The target is a DUF1878 family protein from Bacillus.

Target sequence: MNLNGEKQEVFDLGIELYEFYAAEELKNTDPFFAAARMKLYKSVLALAVNHDDLNEEEMTKIESLEDYEKILSTLPNNHLARRYYQGFQNVTPIIKSCVMADFRVSMQQFWSLIEKVLEKDSD

Starting minibinder sequence: MLTEEQKELIEEFKEFAELFKDIDKELYELLMEAVELMEKHPESAEIFKANFGDVLKNKDEVPELSPKEKKALIKALKRILKHLIKEAKELVNQ

Predicted complex (target, then binder):
């Protein structure tokens, strides 16, 4: 699945802002976990940009990898959010759960960022 | 007073900590610090359950990790636990 031009611009902005705000933290993170966190962030961002699939309130209630996987299972197999998650899925469950925990401890600041990106789209 | 769910979580943390006792002293101590916080301040248990529960469910896979994977995991776990312990202490002090 490909995003349309407008949604692609919002998605690309979301990636730029993540890289900007996470730059120092990524330097202090093991390269494997930094890459995995980026894949998971891209998965969540792809879903959020496509607001028909998941609203922001539902995203803040995602407390586990199992919960997120259930949401993804309702999407078409070619959905971009599933494709980004699939690359992450090739690691063992302990690594996946650790990446999710790592993501969540960083994520509160990123939710406000995703909201700002989505507000720009709705203006 | 600890609920049965909170007692279970604490025991899972202790079991997880034992996996690292002879491998990485700092990680072991961080895990046991989380245990101490939950025992003294049960209200903090939800922070650890919500953010670390899935890691605990997969603890049996740790011995099967390659040395490189295990080193990377340990580094990430220390970061995660330092954040969660800080958050738990802030909760307790409010």
């Amino acid at each position: 699945m490909n995003l349309n031009g407008e949604k692609q611009e919002v998605f690309d902005l979301g990636i730029e802002l993540y890289e900007f705000y996470a730059a120092e933290e990524l330097k202090n993170t093991d390269p494997f976990f930094a890459a995995a966190r980026m894949k998971l962030y891209k998965s969540v961002l792809a879903l959020a940009v496509n607001h028909d699939d998941l609203n922001e309130e539902e995203m803040t209630k995602i407390e586990s990898l199992e919960d997120y996987e259930k949401i993804l299972s309702t999407l078409p197999n070619n959905h971009l959010a599933r494709r980004y998650y699939q690359g992450f899925q090739n690691v063992t469950p302990i690594i996946k759960s650790c990446v999710m925990a790592d993501f969540r401890v960083s994520m509160q600041q990123f939710w406000s960022l995703i909201e700002k990106v989505l507000e720009k789209d709705s203006d | 007073m600890l609920t049965e769910e909170q007692k279970e979580l604490i025991e899972e943390f202790k079991e997880f900590a034992e996996l690292f006792k002879d491998i990485d002293k700092e990680l072991y101590e961080l895990l046991m610090e989380a245990v101490e916080l939950m025992e003294k301040h049960p209200e903090s248990a939800e922070i650890f359950k919500a953010n670390f529960g899935d890691v605990l469910k997969n603890k049996d896979e740790v011995p099967e990790l390659s040395p490189k994977e295990k080193k990377a995991l340990i580094k990430a776990l220390k970061r995660i636990l330092k954040h969660l312990i800080k958050e738990a202490k802030e909760l307790v002090n409010q």

All structures and binding outcomes here are computed predictions; none was measured experimentally.

## Variant 1

Does p.Glu61Pro/p.Ala72Phe/p.Leu77Arg improve binding to the target? No, predicted binding is far worse. In the parent sequence, Glu61 hydrogen-bonds to the target's Ile94 backbone, Ala72 meets target Asp30 and Phe33, and Leu77 covers target Cys98. No reliable complex emerges, perhaps because proline disrupts helix 3 or arginine buries a charge.

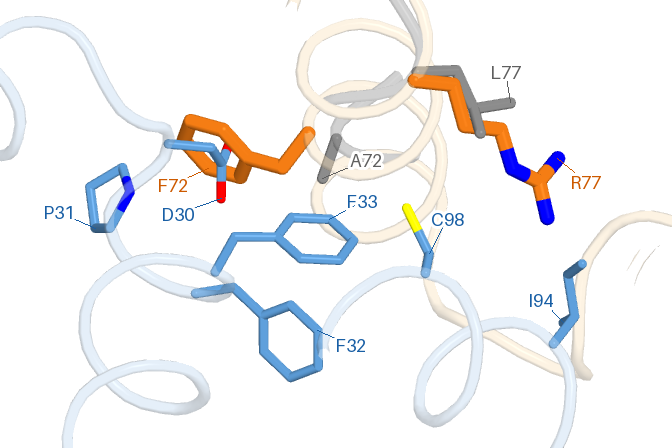
Binder p.Ala72Phe/p.Leu77Arg overlaid on the parent pose near target Asp30, Phe33 and Cys98, with old side chains gray, new ones orange and target residues blue. These views use one predicted model apiece and draw its polar contacts as dashes; the description keeps to bonds found in a majority of the models.

## Variant 2

Would p.Val62Pro/p.Leu65Ala/p.Leu73Phe make the binder better? Probably not; it looks far worse. All three original side chains gather around target Ile94. The variant cannot be placed confidently, so disruption of this hydrophobic cluster is only an inference.

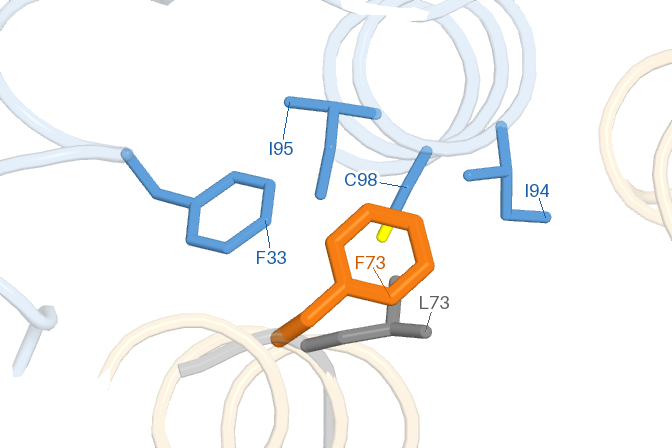
Binder p.Leu73Phe overlaid on the parent pose near target Ile94, Ile95 and Cys98.

## Variant 3

What is the expected binding outcome of p.Val55Ser/p.Glu61Val/p.Arg79Lys? Probably greatly diminished binding. Binder Val55 originally rests on target Ser97, while Arg79 forms salt bridges with target Glu25 and Asp102. The new arrangement is uncertain, but valine cannot supply Glu61's side-chain hydrogen bond.

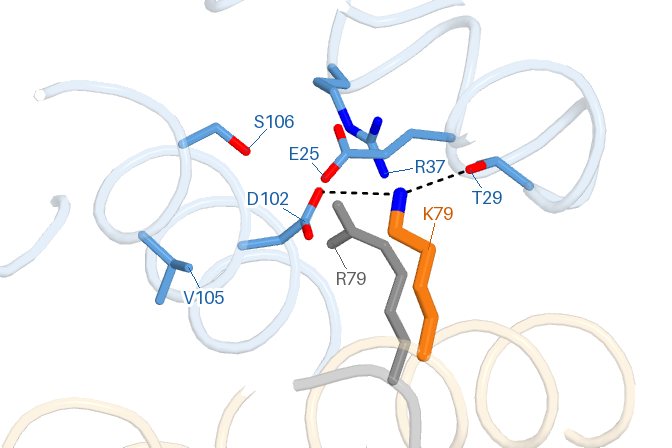
Binder p.Arg79Lys near target Glu25, Asp102 and Ser106.

## Variant 4

Will the target be bound less tightly after p.Val55His/p.Asn58Met? Yes, far less tightly, by prediction. Binder Asn58 had hydrogen-bonded to the target's Pro93 backbone. Methionine lacks its amide, and histidine may crowd target Ser97, though no dependable structure confirms either explanation.

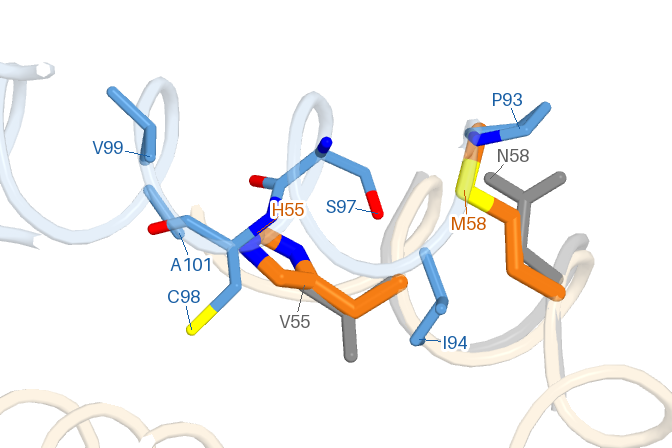
Binder p.Val55His/p.Asn58Met overlaid on the parent pose near target Pro93, Ile94 and Ser97.

## Variant 5

Is p.Ala34Ser/p.Glu87Lys better, worse or a tie? Far better in the prediction, and it becomes the parent sequence. Binder Glu87 only grazed target Gln108, and neither new residue makes a steady contact. Binder Arg79 gains a hydrogen bond to the target's Asp102 backbone, but the contacts hardly explain so large a gain.

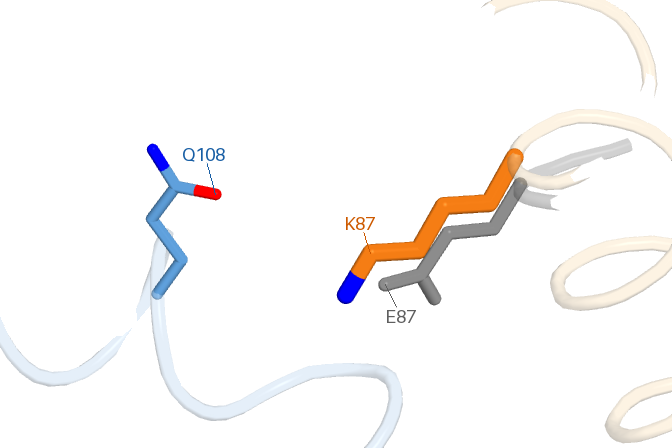
Binder p.Glu87Lys near target Gln108.

## Variant 6

Can p.Asn58Phe/p.Glu61Ile/p.Ala72Trp be regarded as beneficial? No, it is predicted to be highly detrimental. Two polar binder residues against target Pro93 and Ile94 turn hydrophobic, and the alanine beside target Phe33 becomes bulky. With no trustworthy pose, crowding and lost hydrogen bonding remain guesses.

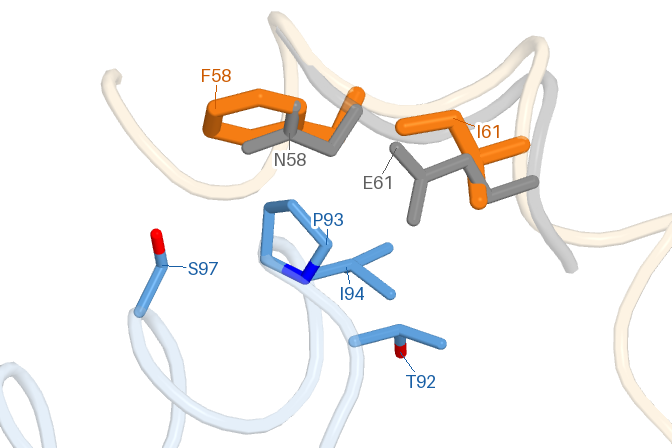
Binder p.Asn58Phe/p.Glu61Ile near target Pro93 and Ile94.

## Variant 7

Does p.Leu73Ala/p.Leu77Ser improve binding? No, computed binding is far worse. Both leucines pressed against target Cys98, and Leu73 also reached target Ile94 and Ile95. Their short replacements only skim the surface, probably leaving this hydrophobic patch underfilled.

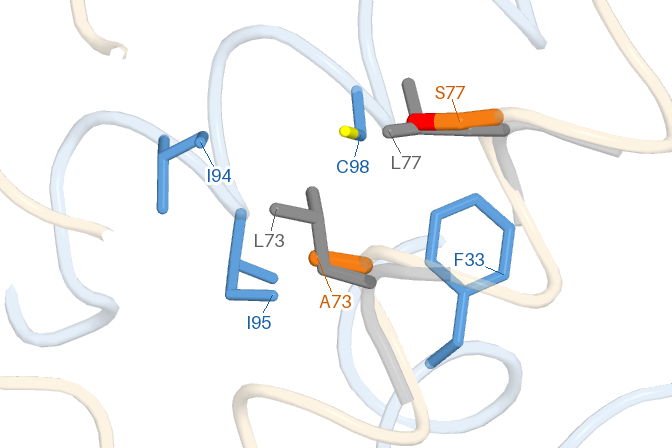
Binder p.Leu73Ala/p.Leu77Ser near target Ile94, Ile95 and Cys98.

## Variant 8

Would p.Thr3Ser/p.Glu43Ala/p.Asp54Val make the binder better? Probably not; it looks about the same and is not kept. Binder positions 3 and 43 make no lasting contact. Val54 retains contact with target Ser97, adds target Glu63 and removes a like charge near target Glu66, apparently without net benefit.

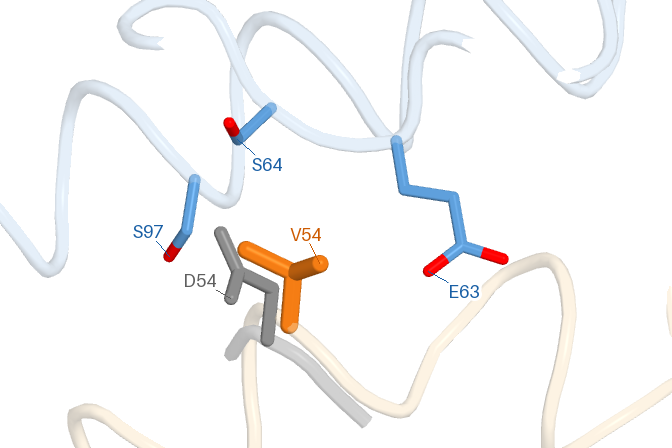
Binder p.Asp54Val near target Glu63 and Ser97.

## Variant 9

What outcome is expected from p.Asn51Ser/p.Ala72Leu/p.Ile80Thr? Probably much weaker binding. Binder Ser51 loses asparagine's hydrogen bond to target Arg104, and Thr80 keeps target Ala101 but loses Asp102. These shorter side chains may cost more than Leu72 gains by reaching target Phe32.

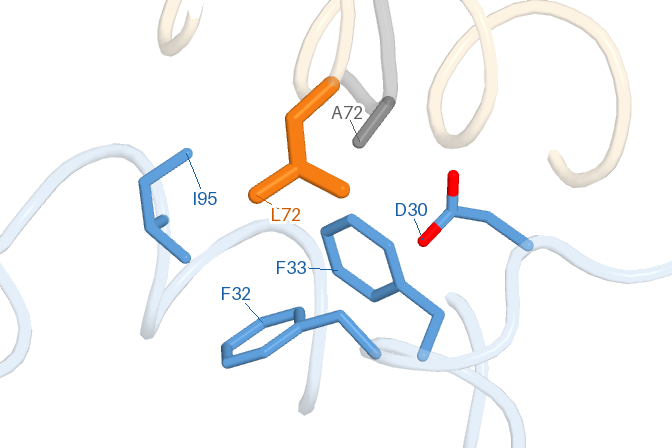
Binder p.Ala72Leu near target Asp30, Phe32 and Phe33.

## Variant 10

Will the target be held less tightly after p.Asp54Gln/p.Val55Glu/p.Arg79Trp? Yes, modelled binding is far weaker. Binder Trp79 lies across the surface and hydrogen-bonds to target Glu25, but cannot replace arginine's salt bridges. Gln54 scarcely reaches target Ser97, and Glu55 brings a possibly unwelcome charge against target Cys98.

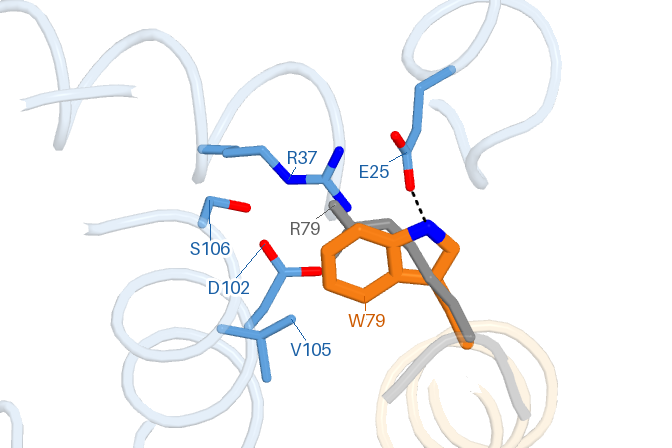
Binder p.Arg79Trp near target Glu25, Arg37 and Asp102.

## Variant 11

Is p.Val55Leu/p.Leu65Arg/p.Arg79Lys better, worse or a tie? Worse, by prediction. Binder Lys79 preserves the salt bridges but drops the hydrogen bonds to target Ser106 and the Asp102 backbone, suggesting that charge alone may not suffice. However, Arg65 also loses target Ile95, while Leu55 gains target Cys98.

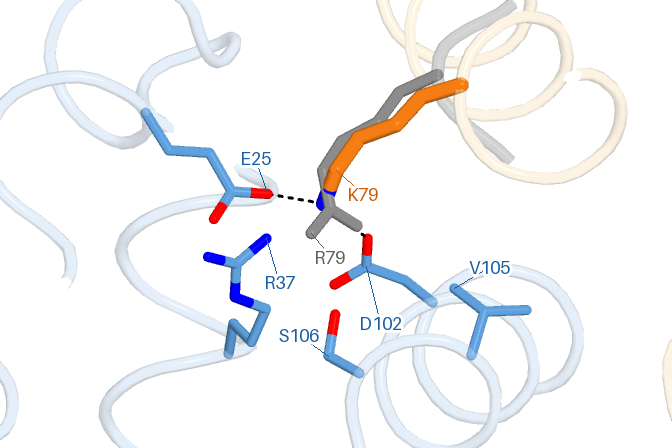
Binder p.Arg79Lys near target Glu25, Asp102 and Ser106.

## Variant 12

Can p.Asn51Val/p.Asn58Leu/p.Leu73Val be considered beneficial? No, it is computed to be detrimental. Binder Val51 trades the hydrogen bond with target Arg104 for contact with target Ala101. Leu58 keeps asparagine's neighbors, while Val73 appears too short to fill the patch around target Ile95.

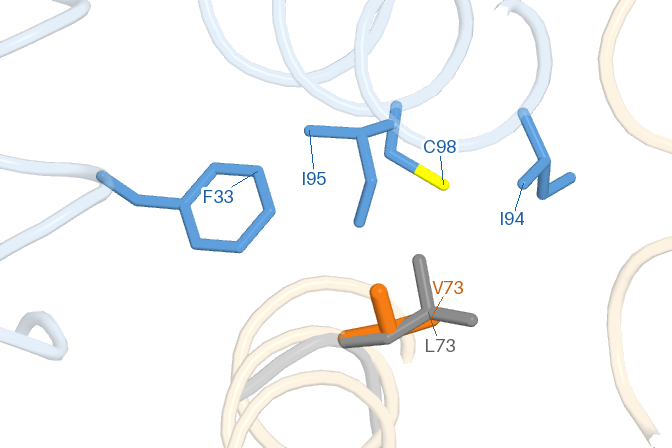
Binder p.Leu73Val near target Ile94, Ile95 and Cys98.

## Variant 13

Does p.Val55Tyr/p.Arg79Met improve binding? No, the prediction is far worse. No convincing complex forms. Uncharged methionine cannot make salt bridges with target Glu25 and Asp102, and tyrosine may be too large for valine's place beside target Ser97.

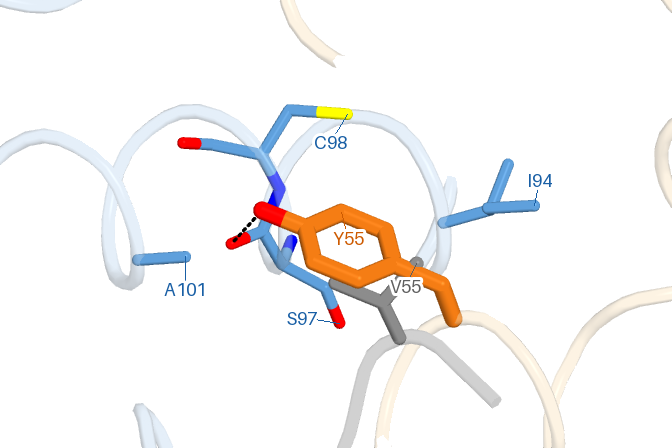
Binder p.Val55Tyr near target Ser97 and Cys98.

## Variant 14

Would p.Ala50Gln/p.Leu65His/p.His83Gln make the binder better? Probably, yes, and it becomes the parent sequence. Binder position 50 goes from brushing target Arg104 to a backbone hydrogen bond with it. His65 exchanges target Ile94 and Ile95 for packing and a hydrogen bond with target Thr92, while Gln83 stays on target Val105. Binder Asp54 and Asn58 gain hydrogen bonds to target Ser97. The added polar contacts plausibly help, though no mutation earns individual credit.

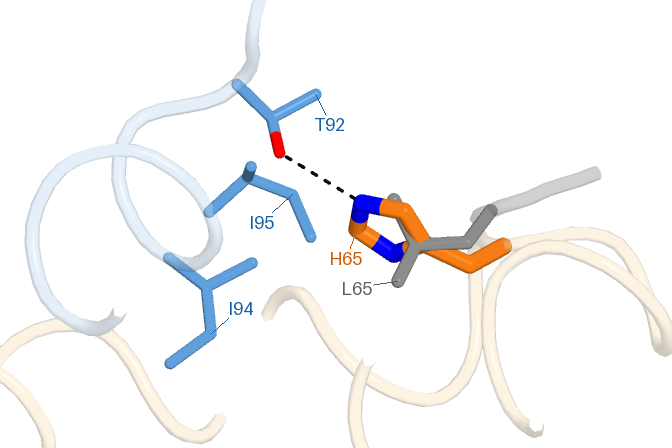
Binder p.Leu65His near target Thr92, Ile94 and Ile95.

## Variant 15

What is the expected outcome of p.Gln50Pro/p.Asn51Thr/p.Gln83His? Probably sharply diminished binding. Binder Pro50 meets target Glu63 but loses the backbone hydrogen bond to target Arg104, and may distort helix 3. Thr51 still bonds to that arginine, and His83 remains against target Val105.

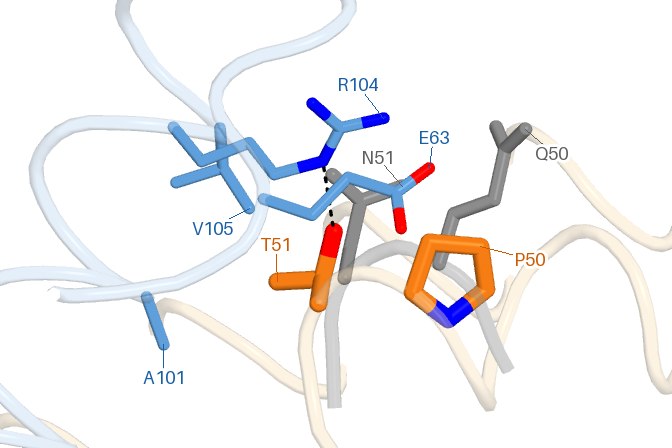
Binder p.Gln50Pro/p.Asn51Thr near target Glu63, Ala101 and Arg104.

## Variant 16

Will the target be bound less tightly after p.Gln50Pro/p.Gln83His? Yes, predicted binding is far weaker. The bond from binder position 50 to target Arg104 disappears again. Asn51 is untouched, so the drop does not require threonine; proline is suspect, but is not separated from His83.

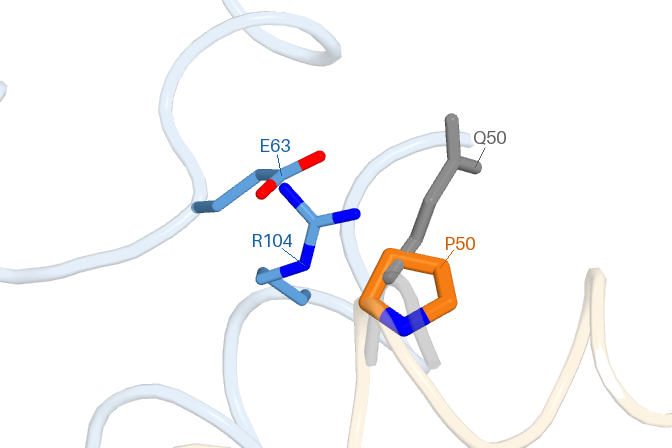
Binder p.Gln50Pro near target Glu63 and Arg104.

## Variant 17

Is p.Asn51Thr/p.Gln83His better, worse or a tie? Far worse, as modelled. Here binder Thr51 loses the hydrogen bond to target Arg104, and Asp54 loses its backbone bond to target Ser97. This variant and the previous two all restore His83, so it may contribute despite still touching target Val105.

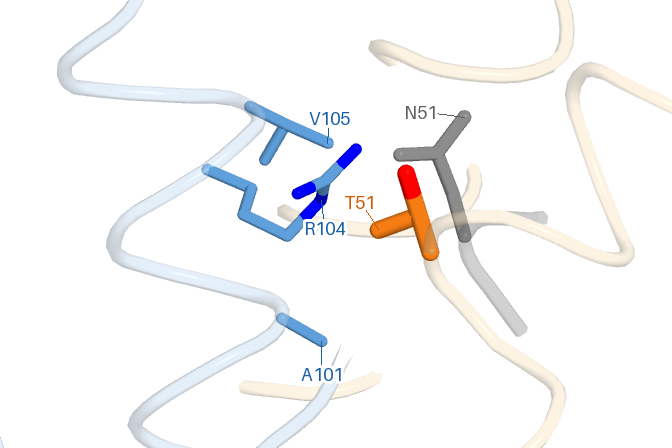
Binder p.Asn51Thr near target Ala101 and Arg104.

## Variant 18

Can p.Ala76Glu/p.Arg79Glu/p.Ile80Val be regarded as beneficial? No, it is expected to be very detrimental. Binder Glu79 gives up all steady contact, Glu76 puts a like charge beside target Asp102, and Val80 loses target Cys98 and Ala101. Repulsion and thinner packing probably combine.

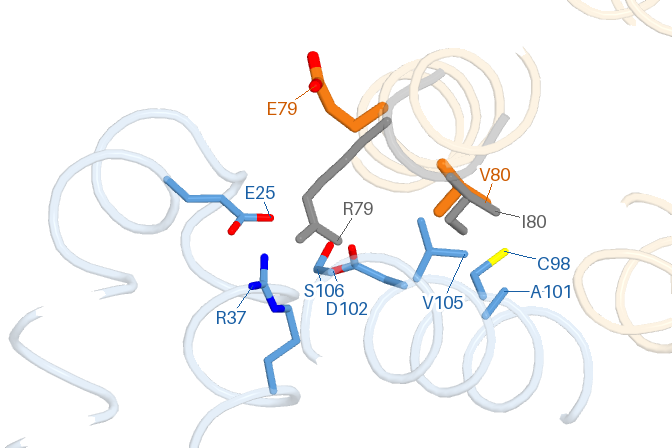
Binder p.Arg79Glu/p.Ile80Val near target Glu25, Cys98 and Asp102.

## Variant 19

Does p.Glu61Gln/p.Arg79Lys/p.Leu84Lys improve binding? No, predicted binding is far worse. Binder Gln61 preserves glutamate's contacts. Likelier causes are Lys79, which again keeps the salt bridges but misses target Ser106, and Lys84, which abandons leucine's hydrophobic contact with target Val105.

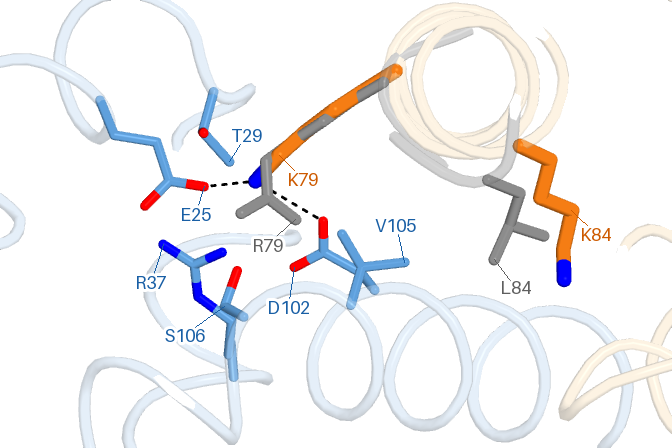
Binder p.Arg79Lys/p.Leu84Lys near target Glu25, Asp102, Val105 and Ser106.

## The resulting design

The best design is variant 14, predicted to be far better than the start. It carries p.Ala34Ser/p.Ala50Gln/p.Leu65His/p.His83Gln/p.Glu87Lys, and its interface is modelled with confidence.

Final sequence: MLTEEQKELIEEFKEFAELFKDIDKELYELLMESVELMEKHPESAEIFKQNFGDVLKNKDEVPEHSPKEKKALIKALKRILKQLIKKAKELVNQ

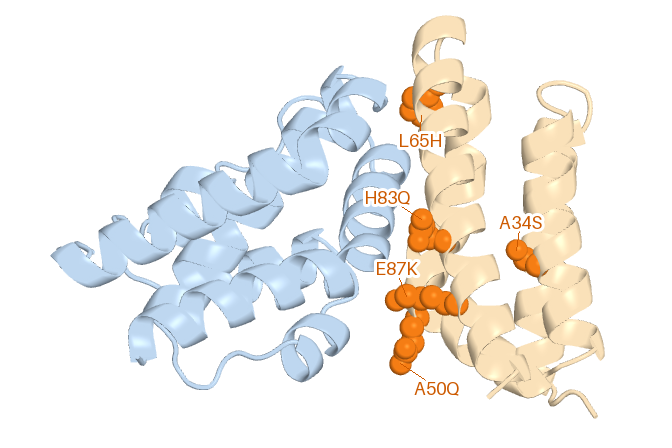
The final complex, with the target pale blue, the binder pale orange and side chains that differ from the start as orange spheres.

## What the predictions favor

Mutations always came in groups, so preferences at single positions are inferences. The predictions favor a hydrophobic center, with binder Val55, Val62, Leu73, Leu77 and Ile80 covering the target helix from Ile94 to Asp102, and Leu84 on target Val105. Small alanines at binder positions 72 and 76 fit against target Asp30 and Phe33.

Around that center, they favor polar partners: binder Arg79 for target Glu25, Asp102 and Ser106; Asn51 and the Gln50 backbone for target Arg104; Asn58 for target Ser97; Glu61 for the target's Ile94 backbone; and His65 for target Thr92. Binder Ser34, Gln83 and Lys87 are worth retaining, though contacts do not explain why, and position 54 appears tolerant.

The predictions disfavor prolines in helix 3, aromatic residues at binder position 55, shorter side chains at 73, 77 and 80, new charges on hydrophobic contacts, acids facing target Asp102, and every tested replacement of binder Asn51 or Arg79.